Antibody substitutions against a fungal HMA domain-containing protein

Target: MSEQPSQFKFEVAMSCSGCSGAVERALKKQEGVTNVEISLESQTVLVSAIAPATFEVVKEKIAKTGKEIKKSEIVDQVA

Starting antibody Fv, numbered sequentially along each chain: VH: QVQLQESGPGLVKPSQTLSLTCTVSGYSSTEMSFYNWIRQHPGKGLEWIGYINNSGNTLYNPSLKSRVTISRDTSKNQFSLKLSSVTAADTAVYYCARDGPKDFYWGQGTLVTVSS VL: DVVMTQSPLSLPVTLGQPASISCRSSQSHYGFDGKEYLEWFQQRPGQSPRLLIYGASNRASGVPDRFSGSGSGTDFTLKISRVEAEDVGVYYCYQEGDYLDTFGQGTKLEIK

All structures and binding changes described here are computed, not measured.

1. Under heavy-chain D99L + G100Y, predicted affinity falls far below that of the starting design, which remains the running best. Heavy-chain Asp99 forms a salt bridge with target Lys28, and neighbouring Gly100 grazes the same lysine. The mutant has no reliable modelled pose, so its contacts are unknown. Lost charge pairing or added bulk could be responsible.

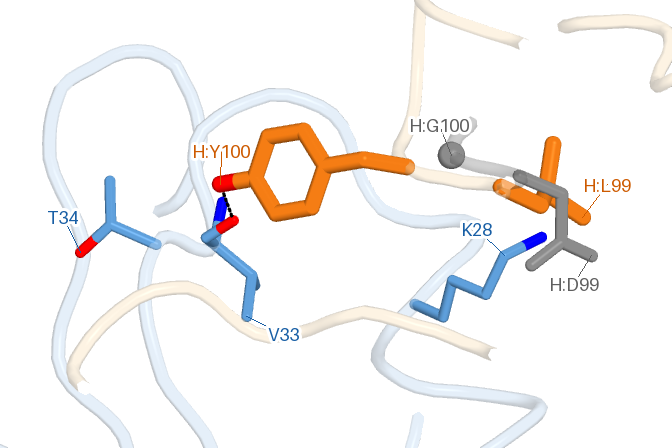
Heavy-chain D99L + G100Y near target Lys28, Val33 and Thr34, with old side chains gray, new ones orange and target residues blue. Throughout, dashed lines are the polar contacts of just the one model drawn; the discussion ignores those that don't recur across predictions.

2. Grafting heavy-chain N53S + light-chain Y37N onto the running best improves its predicted grip, and both substitutions are kept. In CDR-H2, the shorter Ser53 preserves the hydrogen bond to target Glu24. In CDR-L1, Tyr37 lies against target Arg25, Ala26 and Lys29, whereas Asn37 only brushes Lys29. Heavy-chain Ser55 and Asn57 gain hydrogen bonds to target Glu24 and Ser17, respectively. Smaller side chains may let the loops settle better.

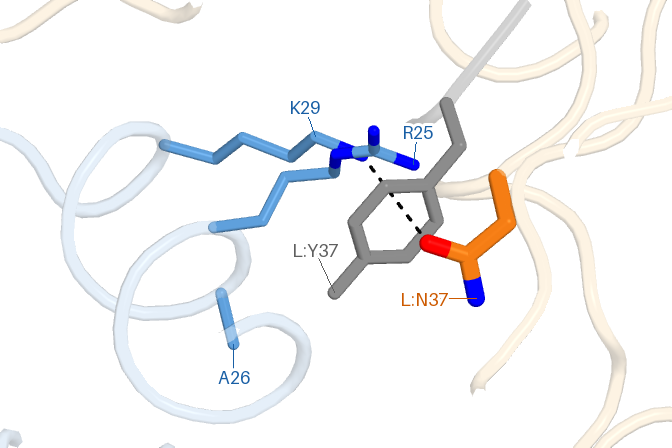
Light-chain Y37N beside target Arg25, Ala26 and Lys29.

3. Predicted binding by heavy-chain N57I + light-chain E36S resembles that of the running best, which stands. Heavy-chain Ile57 trades hydrogen bonds to target Ser17 and Ser20 for packing against them and Gly21. Light-chain Ser36 loses the salt bridge to target Lys61 but keeps its backbone hydrogen bond to Lys29. Neither original side chain appears essential.

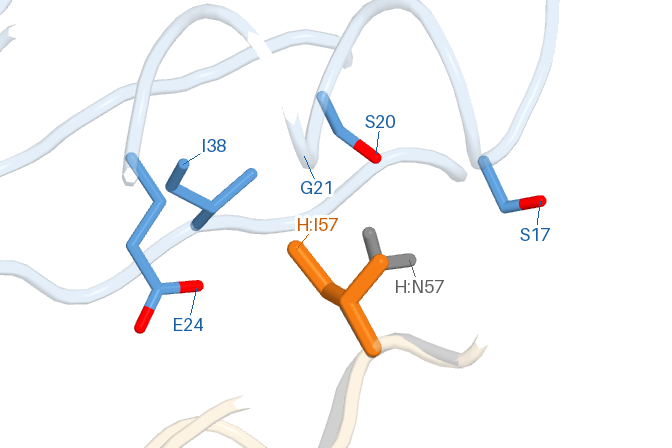
Heavy-chain N57I among target Ser17, Ser20, Gly21 and Glu24.

4. For heavy-chain F34L + light-chain Y99P, modelled binding is weaker, and the pair is dropped. Heavy-chain Phe34 spans Glu24, Arg25 and Lys28 on a target helix, while leucine reaches only the last two. Light-chain Pro99 touches target Gly18, where tyrosine touched Cys16, and CDR-H2 hydrogen bonds rearrange. A broad ring may cover these long helical side chains better, though proline could also strain CDR-L3.

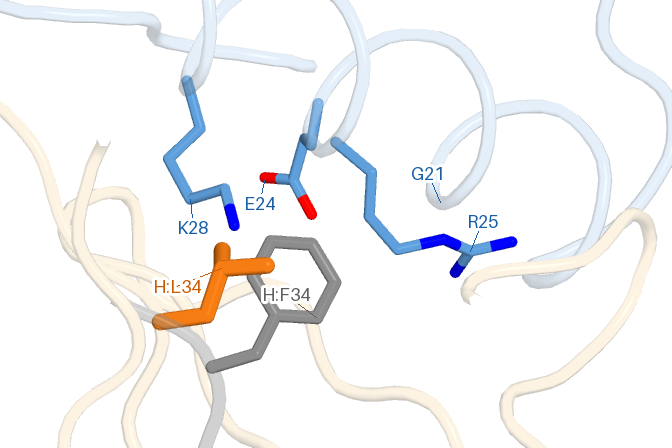
Heavy-chain F34L facing target Glu24, Arg25 and Lys28.

5. For predicted binding, heavy-chain M32Y + P101A + light-chain G31Y is beneficial and becomes the running best. In CDR-H1, Met32 rests on target Lys28, Val33, Asn35 and Val36. Tyr32 extends this packing to Glu24 and Thr34, hydrogen-bonds to Glu24 and pairs its backbone with that of Val33. Heavy-chain Ala101 contacts target Lys29, where proline only grazed Lys28, and light-chain Tyr31 reaches target Thr65, where glycine had no steady partner. Tyr32, offering both a ring and a hydroxyl, is a plausible contributor, but the pose shifts and no substitution is tested alone.

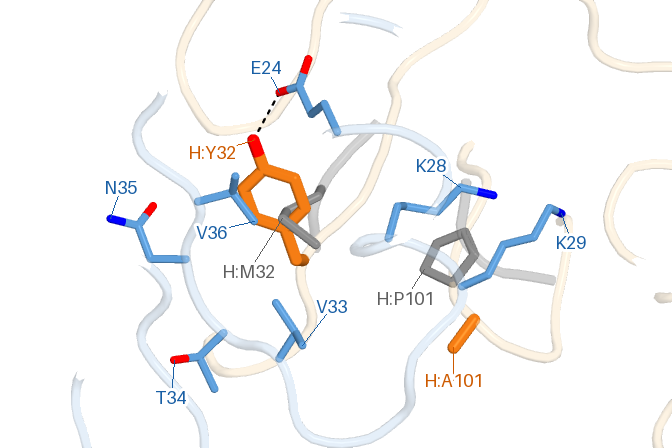
Heavy-chain M32Y + P101A with target Glu24, Lys28, Lys29 and Val33 through Val36.

6. When heavy-chain E31Y + S53D is introduced, predicted binding declines sharply, and the running best is retained. Heavy-chain Tyr31 packs against target Glu31, Gly32 and Ile50, where glutamate only skimmed Val33. Heavy-chain Asp53 gains a salt bridge to target Lys28 but replaces serine's hydrogen bond to Glu24 with a close approach of like charges. That repulsion may outweigh the gains, and heavy-chain Tyr51 and Ser55 also lose hydrogen bonds.

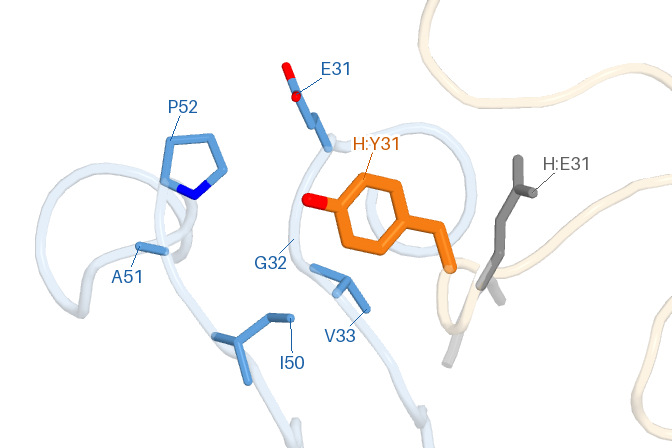
Heavy-chain E31Y near target Glu31, Gly32 and Ile50.

7. Under heavy-chain T30H + light-chain E96Q, computed affinity holds level, so neither is adopted. Heavy-chain His30 rests on target Thr34, which threonine scarcely reached. In CDR-L3, Gln96 exchanges salt bridges with target Lys28 and Lys29 for a hydrogen bond to Lys29. A neutral polar group seems adequate here, perhaps because other binder acids still meet both lysines.

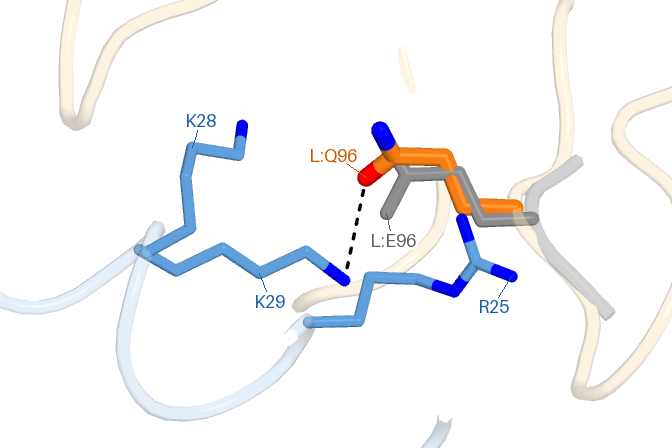
Light-chain E96Q beside target Arg25, Lys28 and Lys29.

8. Grafting heavy-chain T30W + S53N onto the running best greatly loosens its predicted grip, and the mutant is discarded. Despite its size, heavy-chain Trp30 only grazes target Thr34. The restored Asn53 still hydrogen-bonds to target Glu24, but heavy-chain Tyr32 loses its contacts with that glutamate, and Tyr51 its bond to target Arg25. Either larger side chain may disturb this network.

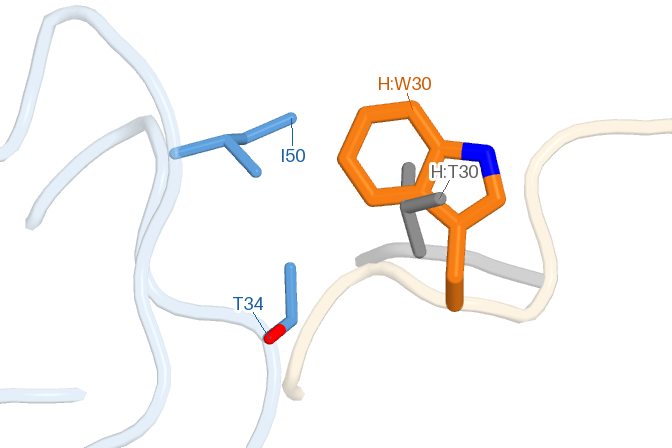
Heavy-chain T30W near target Thr34 and Ile50.

9. Predicted binding by heavy-chain T30R + G100Q surpasses that of the running best, and both are carried forward. Where threonine skimmed target Val33 and Thr34, the long Arg30 reaches the backbone of target Glu3 and packs against Ile50. Heavy-chain Glu31 gains a hydrogen bond to the target Gly32 backbone, though it also approaches the like-charged target Glu31. Heavy-chain Gln100 loses glycine's backbone bond to target Lys28. The wider CDR-H1 footprint may help, but the two effects are not separated.

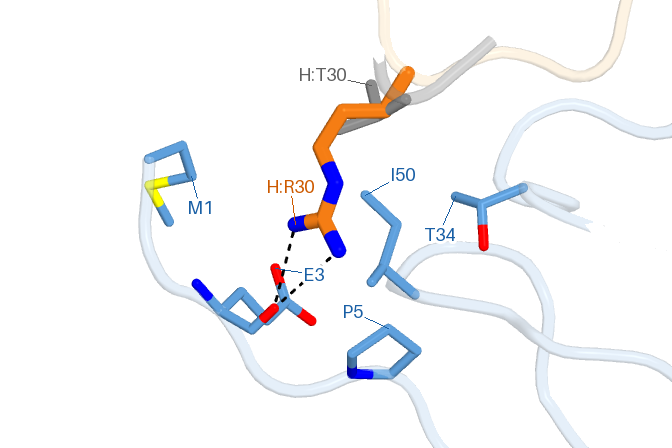
Heavy-chain T30R with target Glu3, Pro5, Thr34 and Ile50.

10. For light-chain E39D + L100Y, modelled binding is on par with the running best, which stays. The shorter light-chain Asp39 loses the salt bridge to target Lys29, and neither Leu100 nor Tyr100 steadily touches the target. The bridge seems dispensable, possibly because light-chain Glu96 also pairs with Lys29.

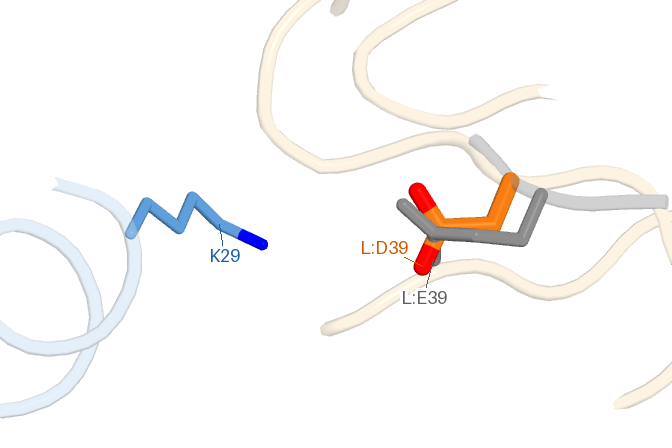
Light-chain E39D beside target Lys29.

11. For predicted binding, heavy-chain R30I + light-chain D101W is neutral and is not kept. Heavy-chain Ile30 gives up target Glu3 and Ile50 to rest on Thr34, suggesting that arginine's reach is not required. Light-chain Trp101 packs against target Arg25 instead of forming a salt bridge. Light-chain Asp98 takes over that pairing, which may cushion the loss.

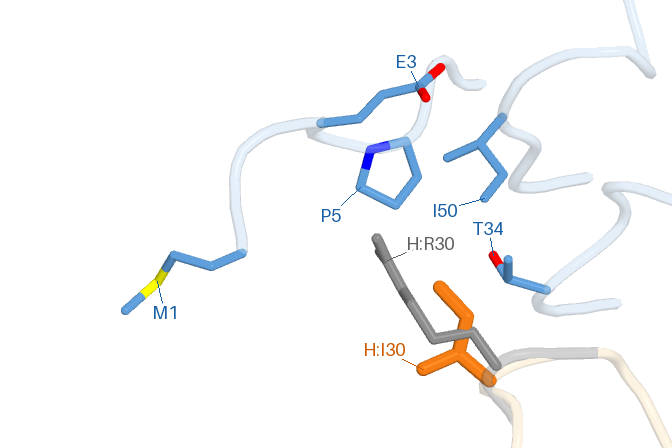
Heavy-chain R30I near target Glu3, Thr34 and Ile50.

12. When heavy-chain S33N + S53R + light-chain E36D is introduced, computed binding drops steeply, and the mutant is rejected. Heavy-chain Asn33 grazes target Lys28 as serine did, and light-chain Asp36 preserves the bonds to target Lys29 and Lys61. Heavy-chain Arg53 forms a salt bridge with target Glu24 and reaches Ser17, Ser20 and Gly21. However, the pose shifts, and heavy-chain Arg30 and Glu31 lose contacts. Arginine may be too long for this site despite its complementary charge.

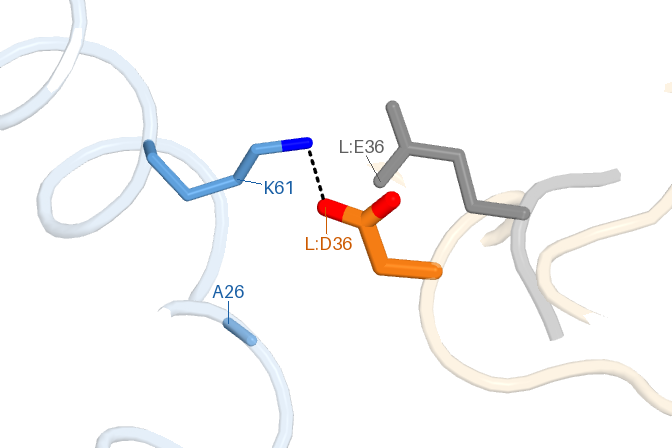
Light-chain E36D with target Ala26 and Lys61.

13. Under light-chain F32Y + D101S, predicted affinity is about the same, leaving the running best in place. Light-chain Tyr32 keeps phenylalanine's packing on target Lys64 but loses Thr65. Light-chain Ser101 makes no steady contact, and Asp98 again pairs with target Arg25. Either aspartate seems able to serve that arginine.

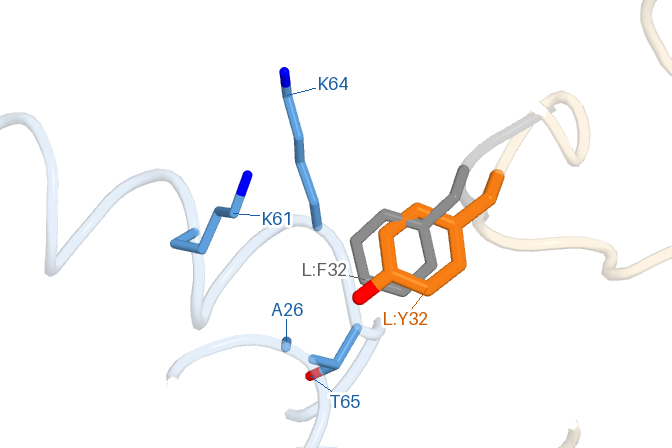
Light-chain F32Y near target Lys61, Lys64 and Thr65.

14. Grafting heavy-chain S55E + light-chain E39D onto the running best leaves its modelled grip essentially unchanged, and neither is retained. Heavy-chain Glu55 loses serine's hydrogen bond to the target Val36 backbone and lies against the like-charged Glu37. Light-chain Asp39 again lets go of target Lys29. The contacts do not explain why these changes cost so little.

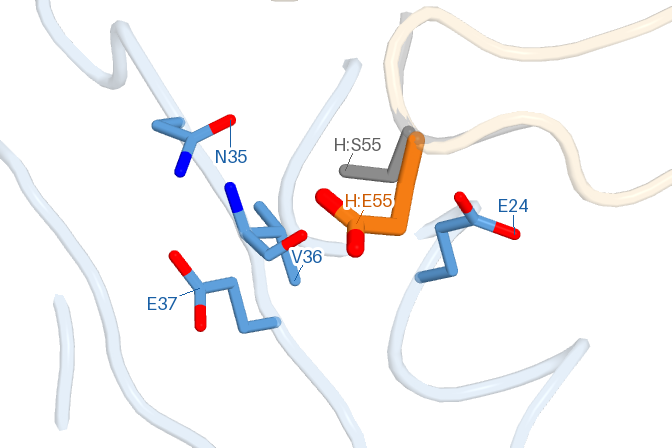
Heavy-chain S55E beside target Val36 and Glu37.

15. Predicted binding by heavy-chain A101S + light-chain E96K + D98F trails far behind the running best, which stands. Before substitution, heavy-chain Ala101 bonds backbone to backbone with target Lys28 and packs against Lys29 and Glu31. Light-chain Glu96 pairs with both lysines, while Asp98 brushes target Gly18, Ala22 and Arg25. No dependable pose emerges for the mutant. Since glutamine is tolerated at light-chain position 96, repulsion by lysine is a likelier cause than loss of that acid, though the other substitutions may contribute.

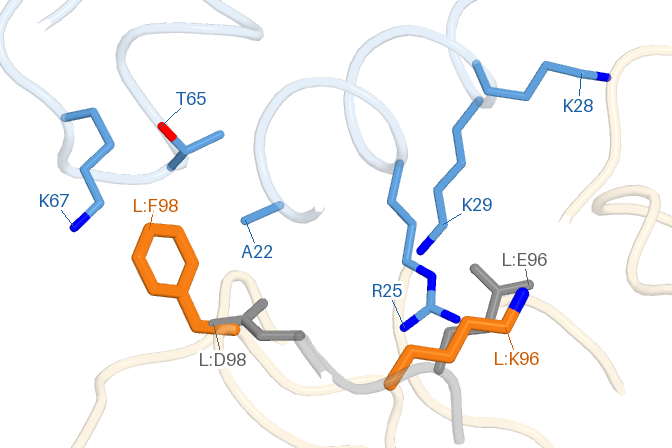
Light-chain E96K + D98F near target Ala22, Arg25, Lys28 and Lys29.

16. For heavy-chain R30Y + D99R, predicted binding is much weaker, and the pair is set aside. Heavy-chain Tyr30 leaves target Glu3 and Ile50 for Thr34, much as the tolerated isoleucine did, and heavy-chain Glu31 loses contacts. In CDR-H3, Arg99 forfeits the salt bridge to target Lys28 and brings positive charge close to Lys29. This reversal is the likelier cause, although a large ring at position 30 may also hurt.

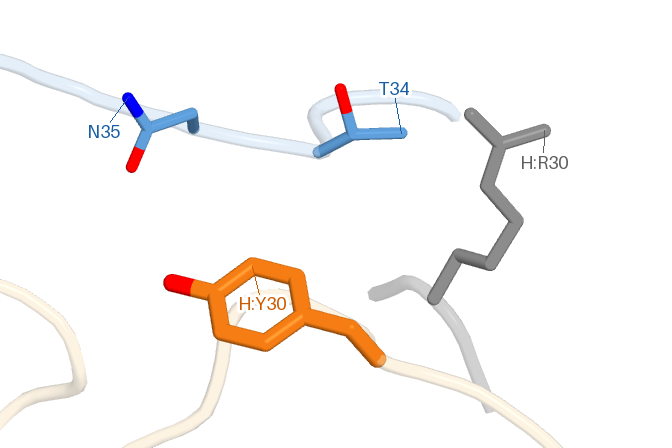
Heavy-chain R30Y near target Thr34 and Asn35, with the old binder laid onto the new pose.

The overall best is mutant 9, predicted to bind far better than the starting design, with a confidently modelled interface. It carries heavy-chain T30R + M32Y + N53S + G100Q + P101A and light-chain G31Y + Y37N.

Final sequence: VH: QVQLQESGPGLVKPSQTLSLTCTVSGYSSREYSFYNWIRQHPGKGLEWIGYISNSGNTLYNPSLKSRVTISRDTSKNQFSLKLSSVTAADTAVYYCARDQAKDFYWGQGTLVTVSS VL: DVVMTQSPLSLPVTLGQPASISCRSSQSHYYFDGKENLEWFQQRPGQSPRLLIYGASNRASGVPDRFSGSGSGTDFTLKISRVEAEDVGVYYCYQEGDYLDTFGQGTKLEIK

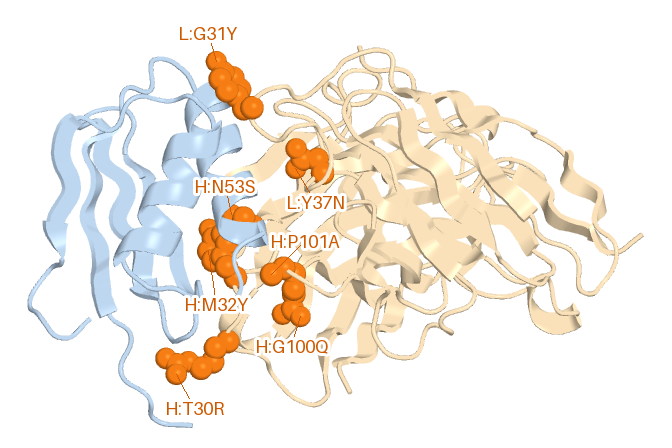
The whole final complex, with the target pale blue, the binder pale orange and side chains that differ from the start as orange spheres.

Because the substitutions come in groups, preferences at single positions are inferences. The predictions favor acidic partners for the target's basic patch of Arg25, Lys28 and Lys29. Heavy-chain Asp99 appears most worth keeping, since both mutants replacing it fare far worse. Light-chain Glu36, Glu39, Glu96 and Asp101 each tolerate losing their salt bridges.

The predictions also favor aromatic coverage, with heavy-chain Tyr32 spanning target Glu24, Lys28 and Val33 through Val36, and heavy-chain Phe34 lying along the helix. Light-chain Tyr31 and Phe32 cover target Lys64 and Thr65. Beside target Glu24, the preferred partner at heavy-chain position 53 is a small, neutral serine. Heavy-chain position 30 accepts arginine, isoleucine or histidine.

The features to avoid are those found in mutants with weaker predicted binding: positive charge facing the target lysines, charged or larger residues at heavy-chain position 53, and tryptophan or tyrosine at heavy-chain position 30.